# Nanobody mutations against a Trichoplax CARD domain-containing protein

The target was a CARD domain-containing protein from Trichoplax.

Target sequence: MVLSKYITDIIDKEYPQILSDVPLVDIVFDLRSIGLISDDEVDKLKDGCQSNKERIFHFIKILKSRSDDNYFQFCCILKDSQVTHIQDLGRKLEIEANASRNERDNLTSRNQATSSRTKASKSNI

Starting nanobody, numbered sequentially along the chain: QVQLVESGGGLVQAEGSLRLSCLVSGDLFDNALLGWYRQAPGKQREFVARIASSGSTRYADSVRGRFTISKDNSKKTLYLQMGSLQPEDTAVYYCRLLSEQEYWGQGTQVTVSS

In silico complex, binder last:
Amino acid sequence: MVLSKYITDIIDKEYPQILSDVPLVDIVFDLRSIGLISDDEVDKLKDGCQSNKERIFHFIKILKSRSDDNYFQFCCILKDSQVTHIQDLGRKLEIEANASRNERDNLTSRNQATSSRTKASKSNI
Amino acid sequence: QVQLVESGGGLVQAEGSLRLSCLVSGDLFDNALLGWYRQAPGKQREFVARIASSGSTRYADSVRGRFTISKDNSKKTLYLQMGSLQPEDTAVYYCRLLSEQEYWGQGTQVTVSS
Repeated sequence: MVLSKYITDIIDKEYPQILSDVPLVDIVFDLRSIGLISDDEVDKLKDGCQSNKERIFHFIKILKSRSDDNYFQFCCILKDSQVTHIQDLGRKLEIEANASRNERDNLTSRNQATSSRTKASKSNI
Repeated sequence: QVQLVESGGGLVQAEGSLRLSCLVSGDLFDNALLGWYRQAPGKQREFVARIASSGSTRYADSVRGRFTISKDNSKKTLYLQMGSLQPEDTAVYYCRLLSEQEYWGQGTQVTVSS
């Protein structure tokens, strides 16, 4: 399964900040625990890369090959950090994705006639 | 239609213990990323603990060793066992379920007196 295009666009747009701020070595086991990366991919990301640029490049390829669920879970792992600029990146990535998803869903509803609104709770930020 | 309902909050003396529960209705519990968060007055909501579908757990440094997150898939219930409570743990505690969307409970107040 692959990411939705609107998420892939966000990743490409935010690549410089992802390269700068994502503490990949520190979160690799969190990523494994949610099934975003495999055991072999843990080994690659920890020990098999010559630079952080290479590490992030491989991670982005993996992330783009996973589900939208995995993307939002990755954002959550970042938001849960105690380091402020990492938290801020996680919030930013999530907010952009939610906004783009909501815009897509609204256009779909308008094109297919009105349906009932959902009452699901939203983020508190 | 996912609903999350927290319970178990209350007033407790410092060094005391509480156990929070979060009952989840709907189909998403077993495979979701579940967590506890808290918000003290005038502060942003902060991460406390999370548990992945695999059972792997993570904790904020401020609660590590004092709090334990767990879940019971048969009861669709997420737990937070809080020990060695301090006044700085005073907050509204929220449970969260994350799948493609984020679902939050209403919160339960925890107040730790000196």

All structures and binding effects here are model predictions, so experiments might show something different.

## The CDR loops and the target's helices

Under Leu33Tyr/Arg58Phe, the predicted interface became much weaker. Leu33 in CDR1 had rested against the target's Ile34, Gln73 and Cys76, and Arg58 in CDR2 had formed a salt bridge with target Asp30. The variant could not be placed reliably. Added bulk, lost charge or both may have been responsible.

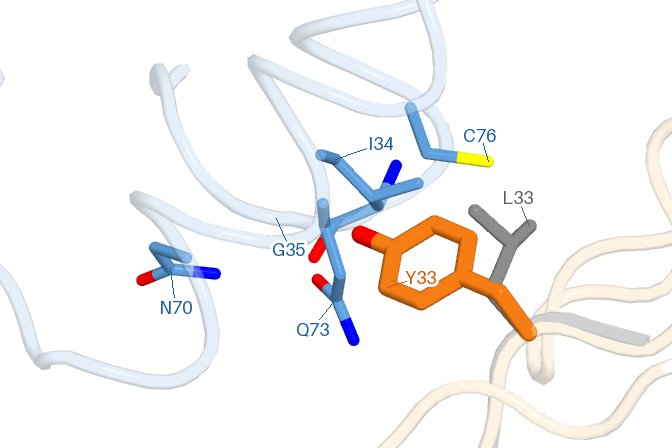
Leu33Tyr laid onto the earlier pose near target Ile34, Gln73 and Cys76, with the old side chain gray, the new one orange and target residues blue. These views use one predicted model apiece and draw its polar contacts as dashes; some don't hold up in repeat predictions, and the text doesn't count them.

Round 2 brought Glu100Lys/Tyr103Phe, both in CDR3, which improved predicted binding and became the best design so far. Glu100 had sat near the target's Asp69, like charge against like, with its backbone bonded to Asp69 and Arg101. In the shifted pose, the Lys100 backbone bonded to target Gln73. Position 103 had no lasting contact either way. Relief of repulsion was plausible, though neither mutation was tested alone.

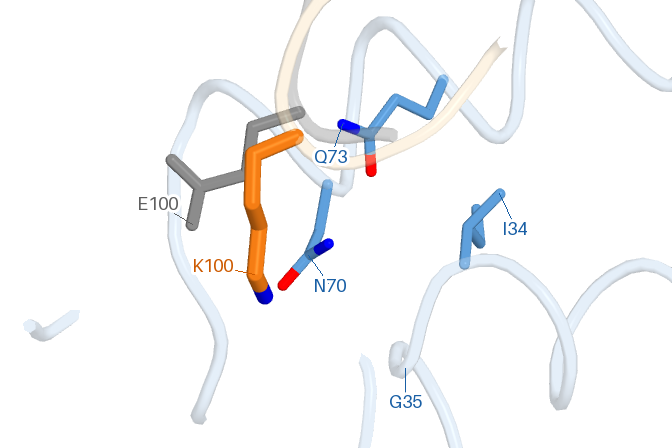
Glu100Lys near target Ile34, Asn70 and Gln73, with the old binder laid onto the new pose.

Ser56Gly/Ser99Thr appeared to impair modelled binding and was dropped. In CDR2, Gly56 lost the serine's contact with target Phe29, while in CDR3, Thr99 kept the backbone hydrogen bond to target Gln73. The round could not separate the lost contact from the added branching.

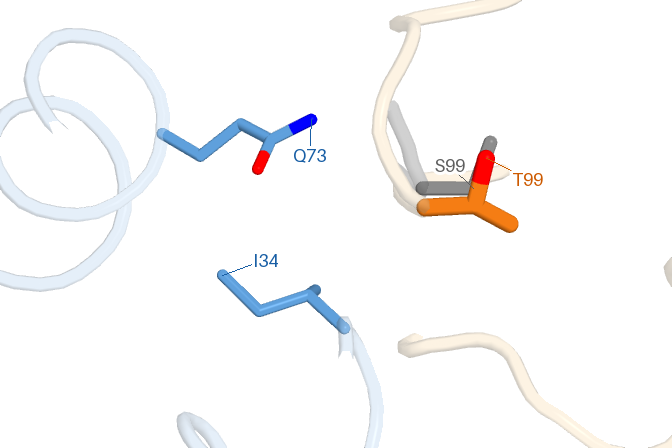
Ser99Thr beside target Ile34 and Gln73.

Leu33Ile seemed binding-neutral in the prediction and was not kept. Isoleucine retained leucine's contacts with target Asp30 and Ile77 and added Ile34, which the binder's Leu98 stopped touching. One hydrophobic contact had apparently replaced another.

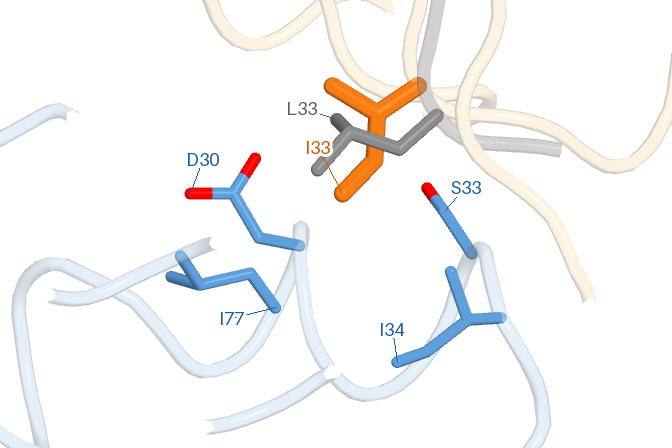
Leu33Ile among target Asp30, Ser33, Ile34 and Ile77.

With Arg50His/Glu102Met, the computed interface was about as strong as before, so neither was adopted. Arg50 in CDR2 had formed salt bridges with target Asp30 and Asp80. Histidine hydrogen-bonded to both, and the binder's Arg58 regained its bridge to Asp30, perhaps compensating. Position 102 in CDR3 only grazed target Cys76 with either residue.

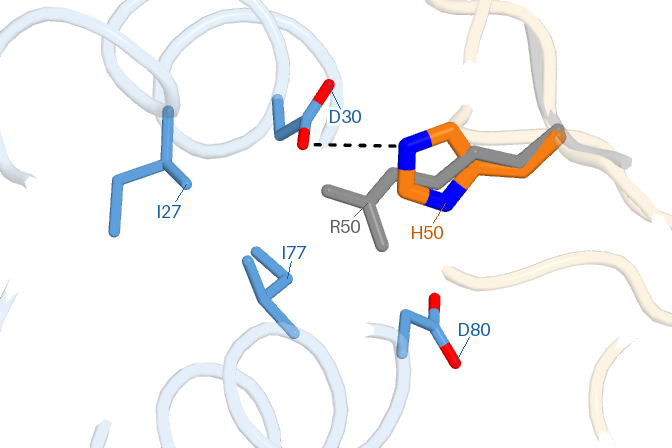
Arg50His near target Asp30, Ile77 and Asp80.

## CDR3 and the Phe72 to Asp80 surface

Next came Leu98Met, which improved predicted binding and was carried forward. Leucine had touched target Ile34 and Gln73. As the pose shifted, methionine lay against target Phe72, Gln73 and Cys76, with a backbone hydrogen bond to Gln73. Its flexible, nonpolar side chain may have helped CDR3 settle along this helix.

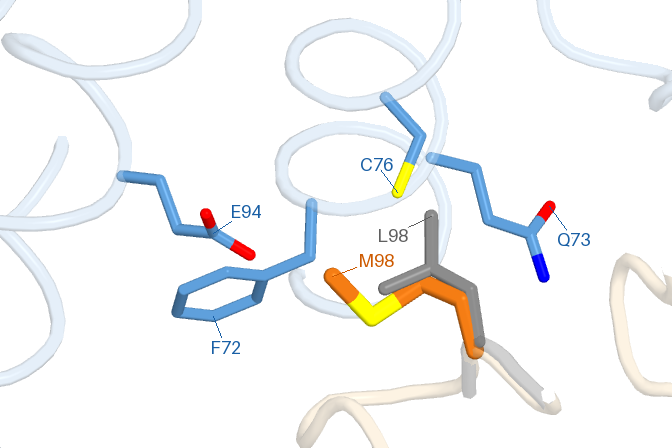
Leu98Met near target Phe72, Gln73 and Cys76, with the old binder laid onto the new pose.

Arg50Asn/Ser99Trp appeared to weaken computed binding and was discarded. Asparagine kept a hydrogen bond to target Asp30 but lost arginine's salt bridges and its contact with Ile77. Ser99 had only skimmed the target, whereas tryptophan lay against its Ser33, Ile34 and Gly35. The pose moved, and the binder's Ser54 lost its bond to the target's Ser33 backbone. Either mutation could have caused the decline.

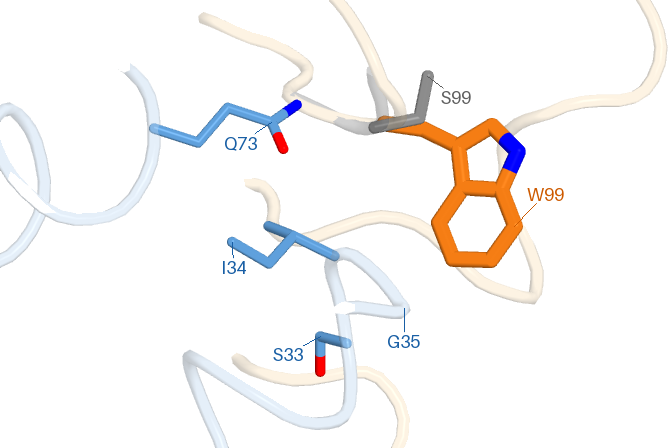
Ser99Trp near target Ser33, Ile34 and Gly35, with the old binder laid onto the new pose.

Met98Thr seemed to help predicted binding, giving a new best design so far. Threonine kept methionine's contacts with target Phe72, Gln73 and Cys76, including the backbone bond, and the binder's Leu33 gained contact with Cys76. A compact side chain may have allowed a closer fit, which also suggested that methionine's length had not been essential.

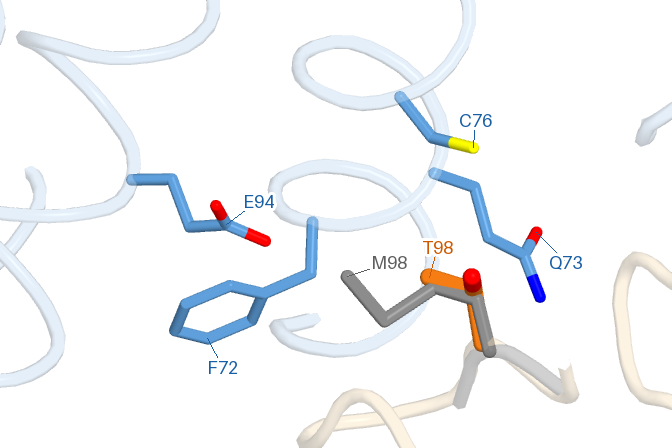
Met98Thr beside target Phe72, Gln73 and Cys76.

Under Arg50Phe, the modelled interface became far weaker. Arginine had linked the target's Asp30 and Asp80 while leaning on Ile77, and the variant had no dependable pose. Unlike histidine or asparagine, phenylalanine offers no side-chain hydrogen bond, so it probably left those carboxylates poorly satisfied.

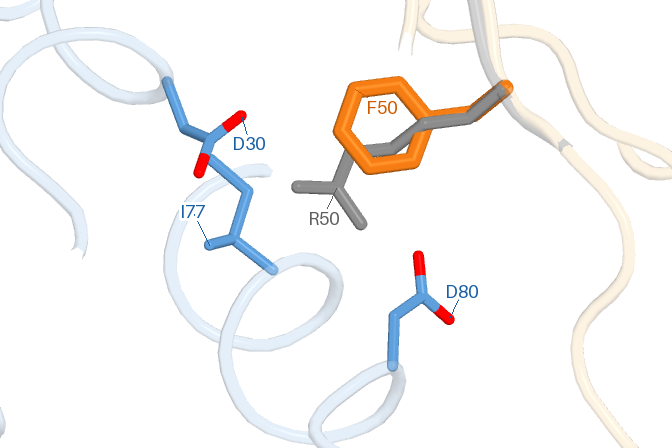
Arg50Phe laid onto the earlier pose near target Asp30, Ile77 and Asp80.

Then came Lys100Ala, which left predicted binding essentially alone and was not kept. By now lysine touched target Asp68 and Asp69, with backbone bonds to Asp69 and Arg101. Alanine gave up only the Asp68 contact. The backbone seemed to do the work, so any benefit from this position in round 2 probably came from removing glutamate.

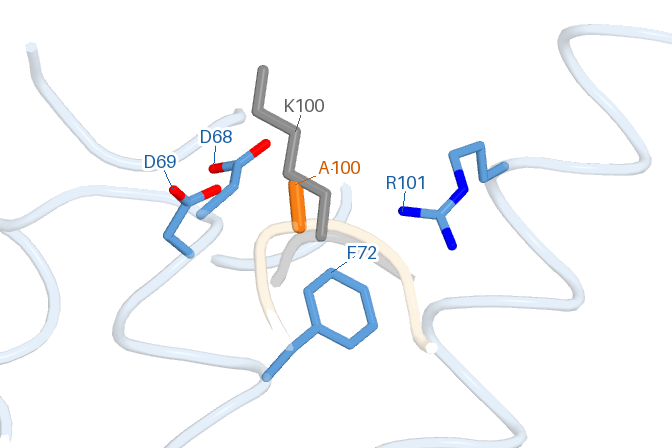
Lys100Ala near target Asp68, Asp69, Phe72 and Arg101.

Arg96Thr/Ser99Lys appeared to impair modelled binding severely, leaving no trustworthy pose. Arg96 in CDR3 had touched target Cys76 and formed a salt bridge with Asp80, despite the nearby positive Lys79. Ser99 had only brushed the target. Losing the bridge was a reasonable suspect, but every replacement at 99 had also been larger and part of a poorer pair.

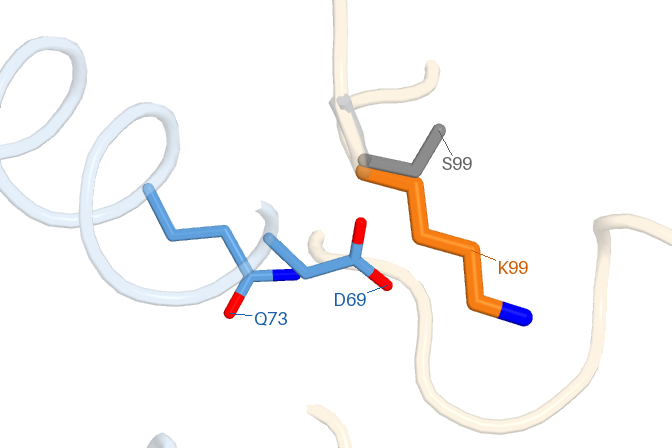
Ser99Lys laid onto the earlier pose near target Asp69 and Gln73.

## CDR1, CDR2 and the Asp26 to Ile34 surface

Leu33Arg seemed to hurt predicted binding badly. Leucine had nestled against target Gln73 and Cys76, and the arginine variant found no convincing placement. Since isoleucine had been tolerated and tyrosine had belonged to a much poorer pair, this spot probably suited a medium-sized aliphatic residue.

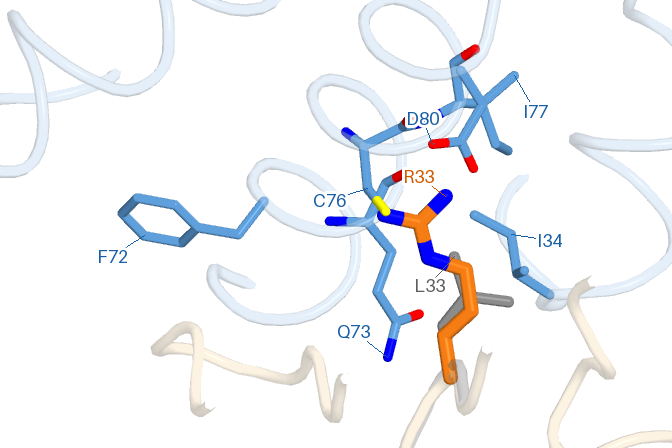
Leu33Arg laid onto the earlier pose near target Ile34, Gln73, Cys76 and Ile77.

With Arg58Gly, the computed interface became much weaker. Glycine lost the salt bridge to target Asp30, and the binder's Arg50 came away from target Ile77. New CDR2 contacts with target Ser33 and Ile34 did not compensate. Asp30 apparently benefited from this positive partner even with Arg50 present.

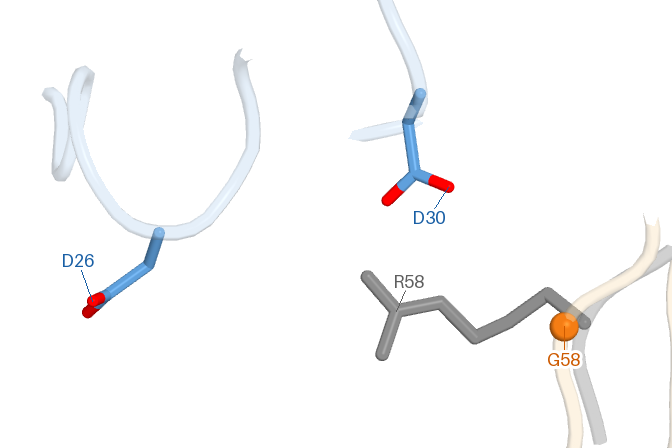
Arg58Gly near target Asp26 and Asp30.

Round 14 tried Ser56Gly alone, which improved predicted binding and was kept. Both residues only grazed target Ser33, but the binder's Ala52 gained contact with target Ile34. Glycine may have let CDR2 relax against the helix. In round 3 it had come with Ser99Thr and in a different pose, where Ser56 had a Phe29 contact to lose.

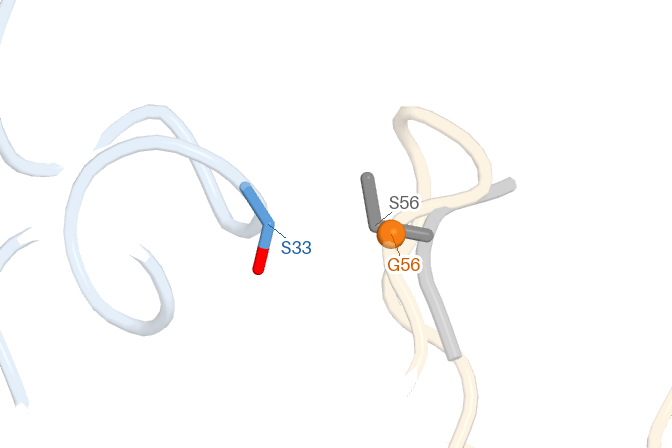
Ser56Gly beside target Ser33.

## The CDR2 tip and the CDR3 turn

Ser54Thr/Lys100Ala appeared to have no real effect on modelled binding and was set aside. Thr54 still touched target Ser33 and bonded to its backbone, though the backbone-to-backbone bond disappeared. Ala100 kept its backbone bonds and touched target Phe72 instead of Asp68 and Asp69.

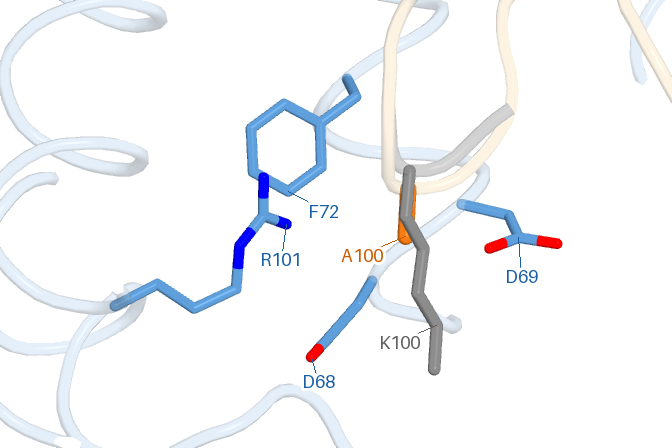
Lys100Ala, from the paired variant, near target Asp68, Asp69, Phe72 and Arg101.

Lys100Ala alone, now with Gly56 present, again seemed binding-neutral in the prediction, and lysine stayed. The close contacts with target Asp68 and Asp69 went, but the backbone bonds to Asp69 and Arg101 held, again suggesting that the positive charge was dispensable.

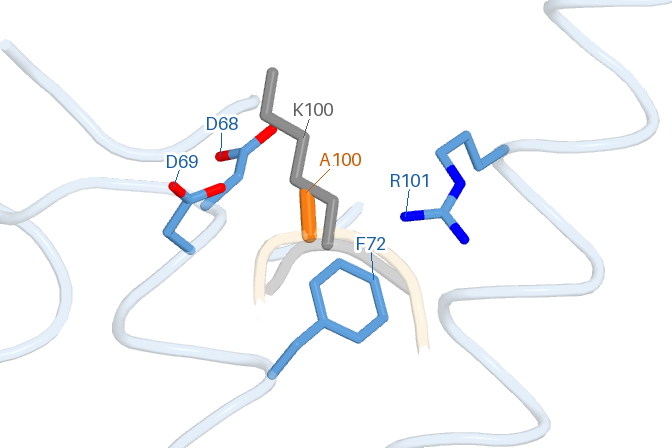
Lys100Ala alone near target Asp68, Asp69, Phe72 and Arg101.

Under Ser53Asp, the predicted interface became far weaker. This CDR2 serine had lightly touched target Ser33 and Ile34, while aspartate made no lasting contact. The binder's Leu33, Ser54 and Lys100 also lost contacts with target Cys76, Ser33 and Asp68, respectively. A carboxylate near this acidic face may have been repelled or costly to strip of water, though the contacts showed no direct clash.

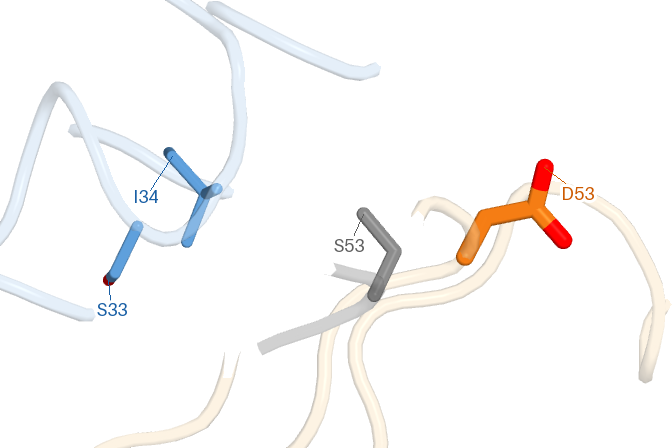
Ser53Asp near target Ser33 and Ile34.

## The whole interface

The best design overall came from round 14. It carried Ser56Gly/Leu98Thr/Glu100Lys/Tyr103Phe and was predicted to bind far better than the start, with a confidently modelled interface.

Final sequence: QVQLVESGGGLVQAEGSLRLSCLVSGDLFDNALLGWYRQAPGKQREFVARIASSGGTRYADSVRGRFTISKDNSKKTLYLQMGSLQPEDTAVYYCRLTSKQEFWGQGTQVTVSS

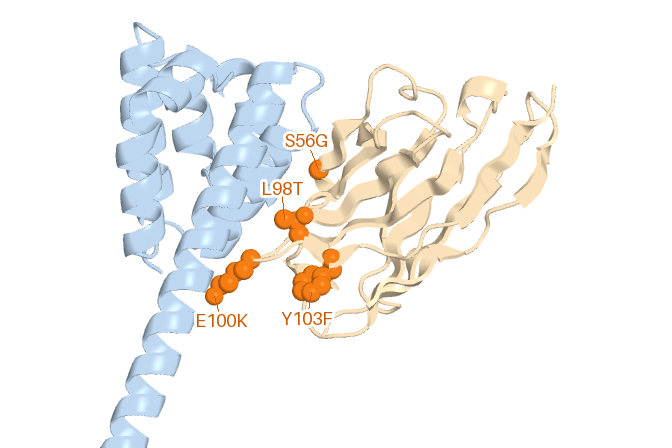
The final complex, with the target pale blue, the binder pale orange and side chains that differ from the start as orange spheres.

Above all, the predictions favored positive partners for the target's Asp30 and Asp80. The binder's Arg50 reached both, Arg58 paired with Asp30 and Arg96 with Asp80, while framework Tyr37 and Phe47 also met Asp80. Histidine was tolerated at 50 in a paired variant.

Against target Gln73 and Cys76, the models preferred leucine or isoleucine at binder position 33 and compact threonine at 98. Near target Ser33 and Ile34, they favored small CDR2 residues: Ala52, Ser53, serine or threonine at 54 and, in the later pose, Gly56. Position 100 worked mainly through its backbone, with lysine or alanine.

The mutations to avoid, on these predictions, were arginine at 33, phenylalanine at 50, aspartate at 53 and glycine at 58. Glutamate at 100, tyrosine at 33, losing Arg96 and enlarging Ser99 also looked unfavorable, but that evidence came only from paired mutations.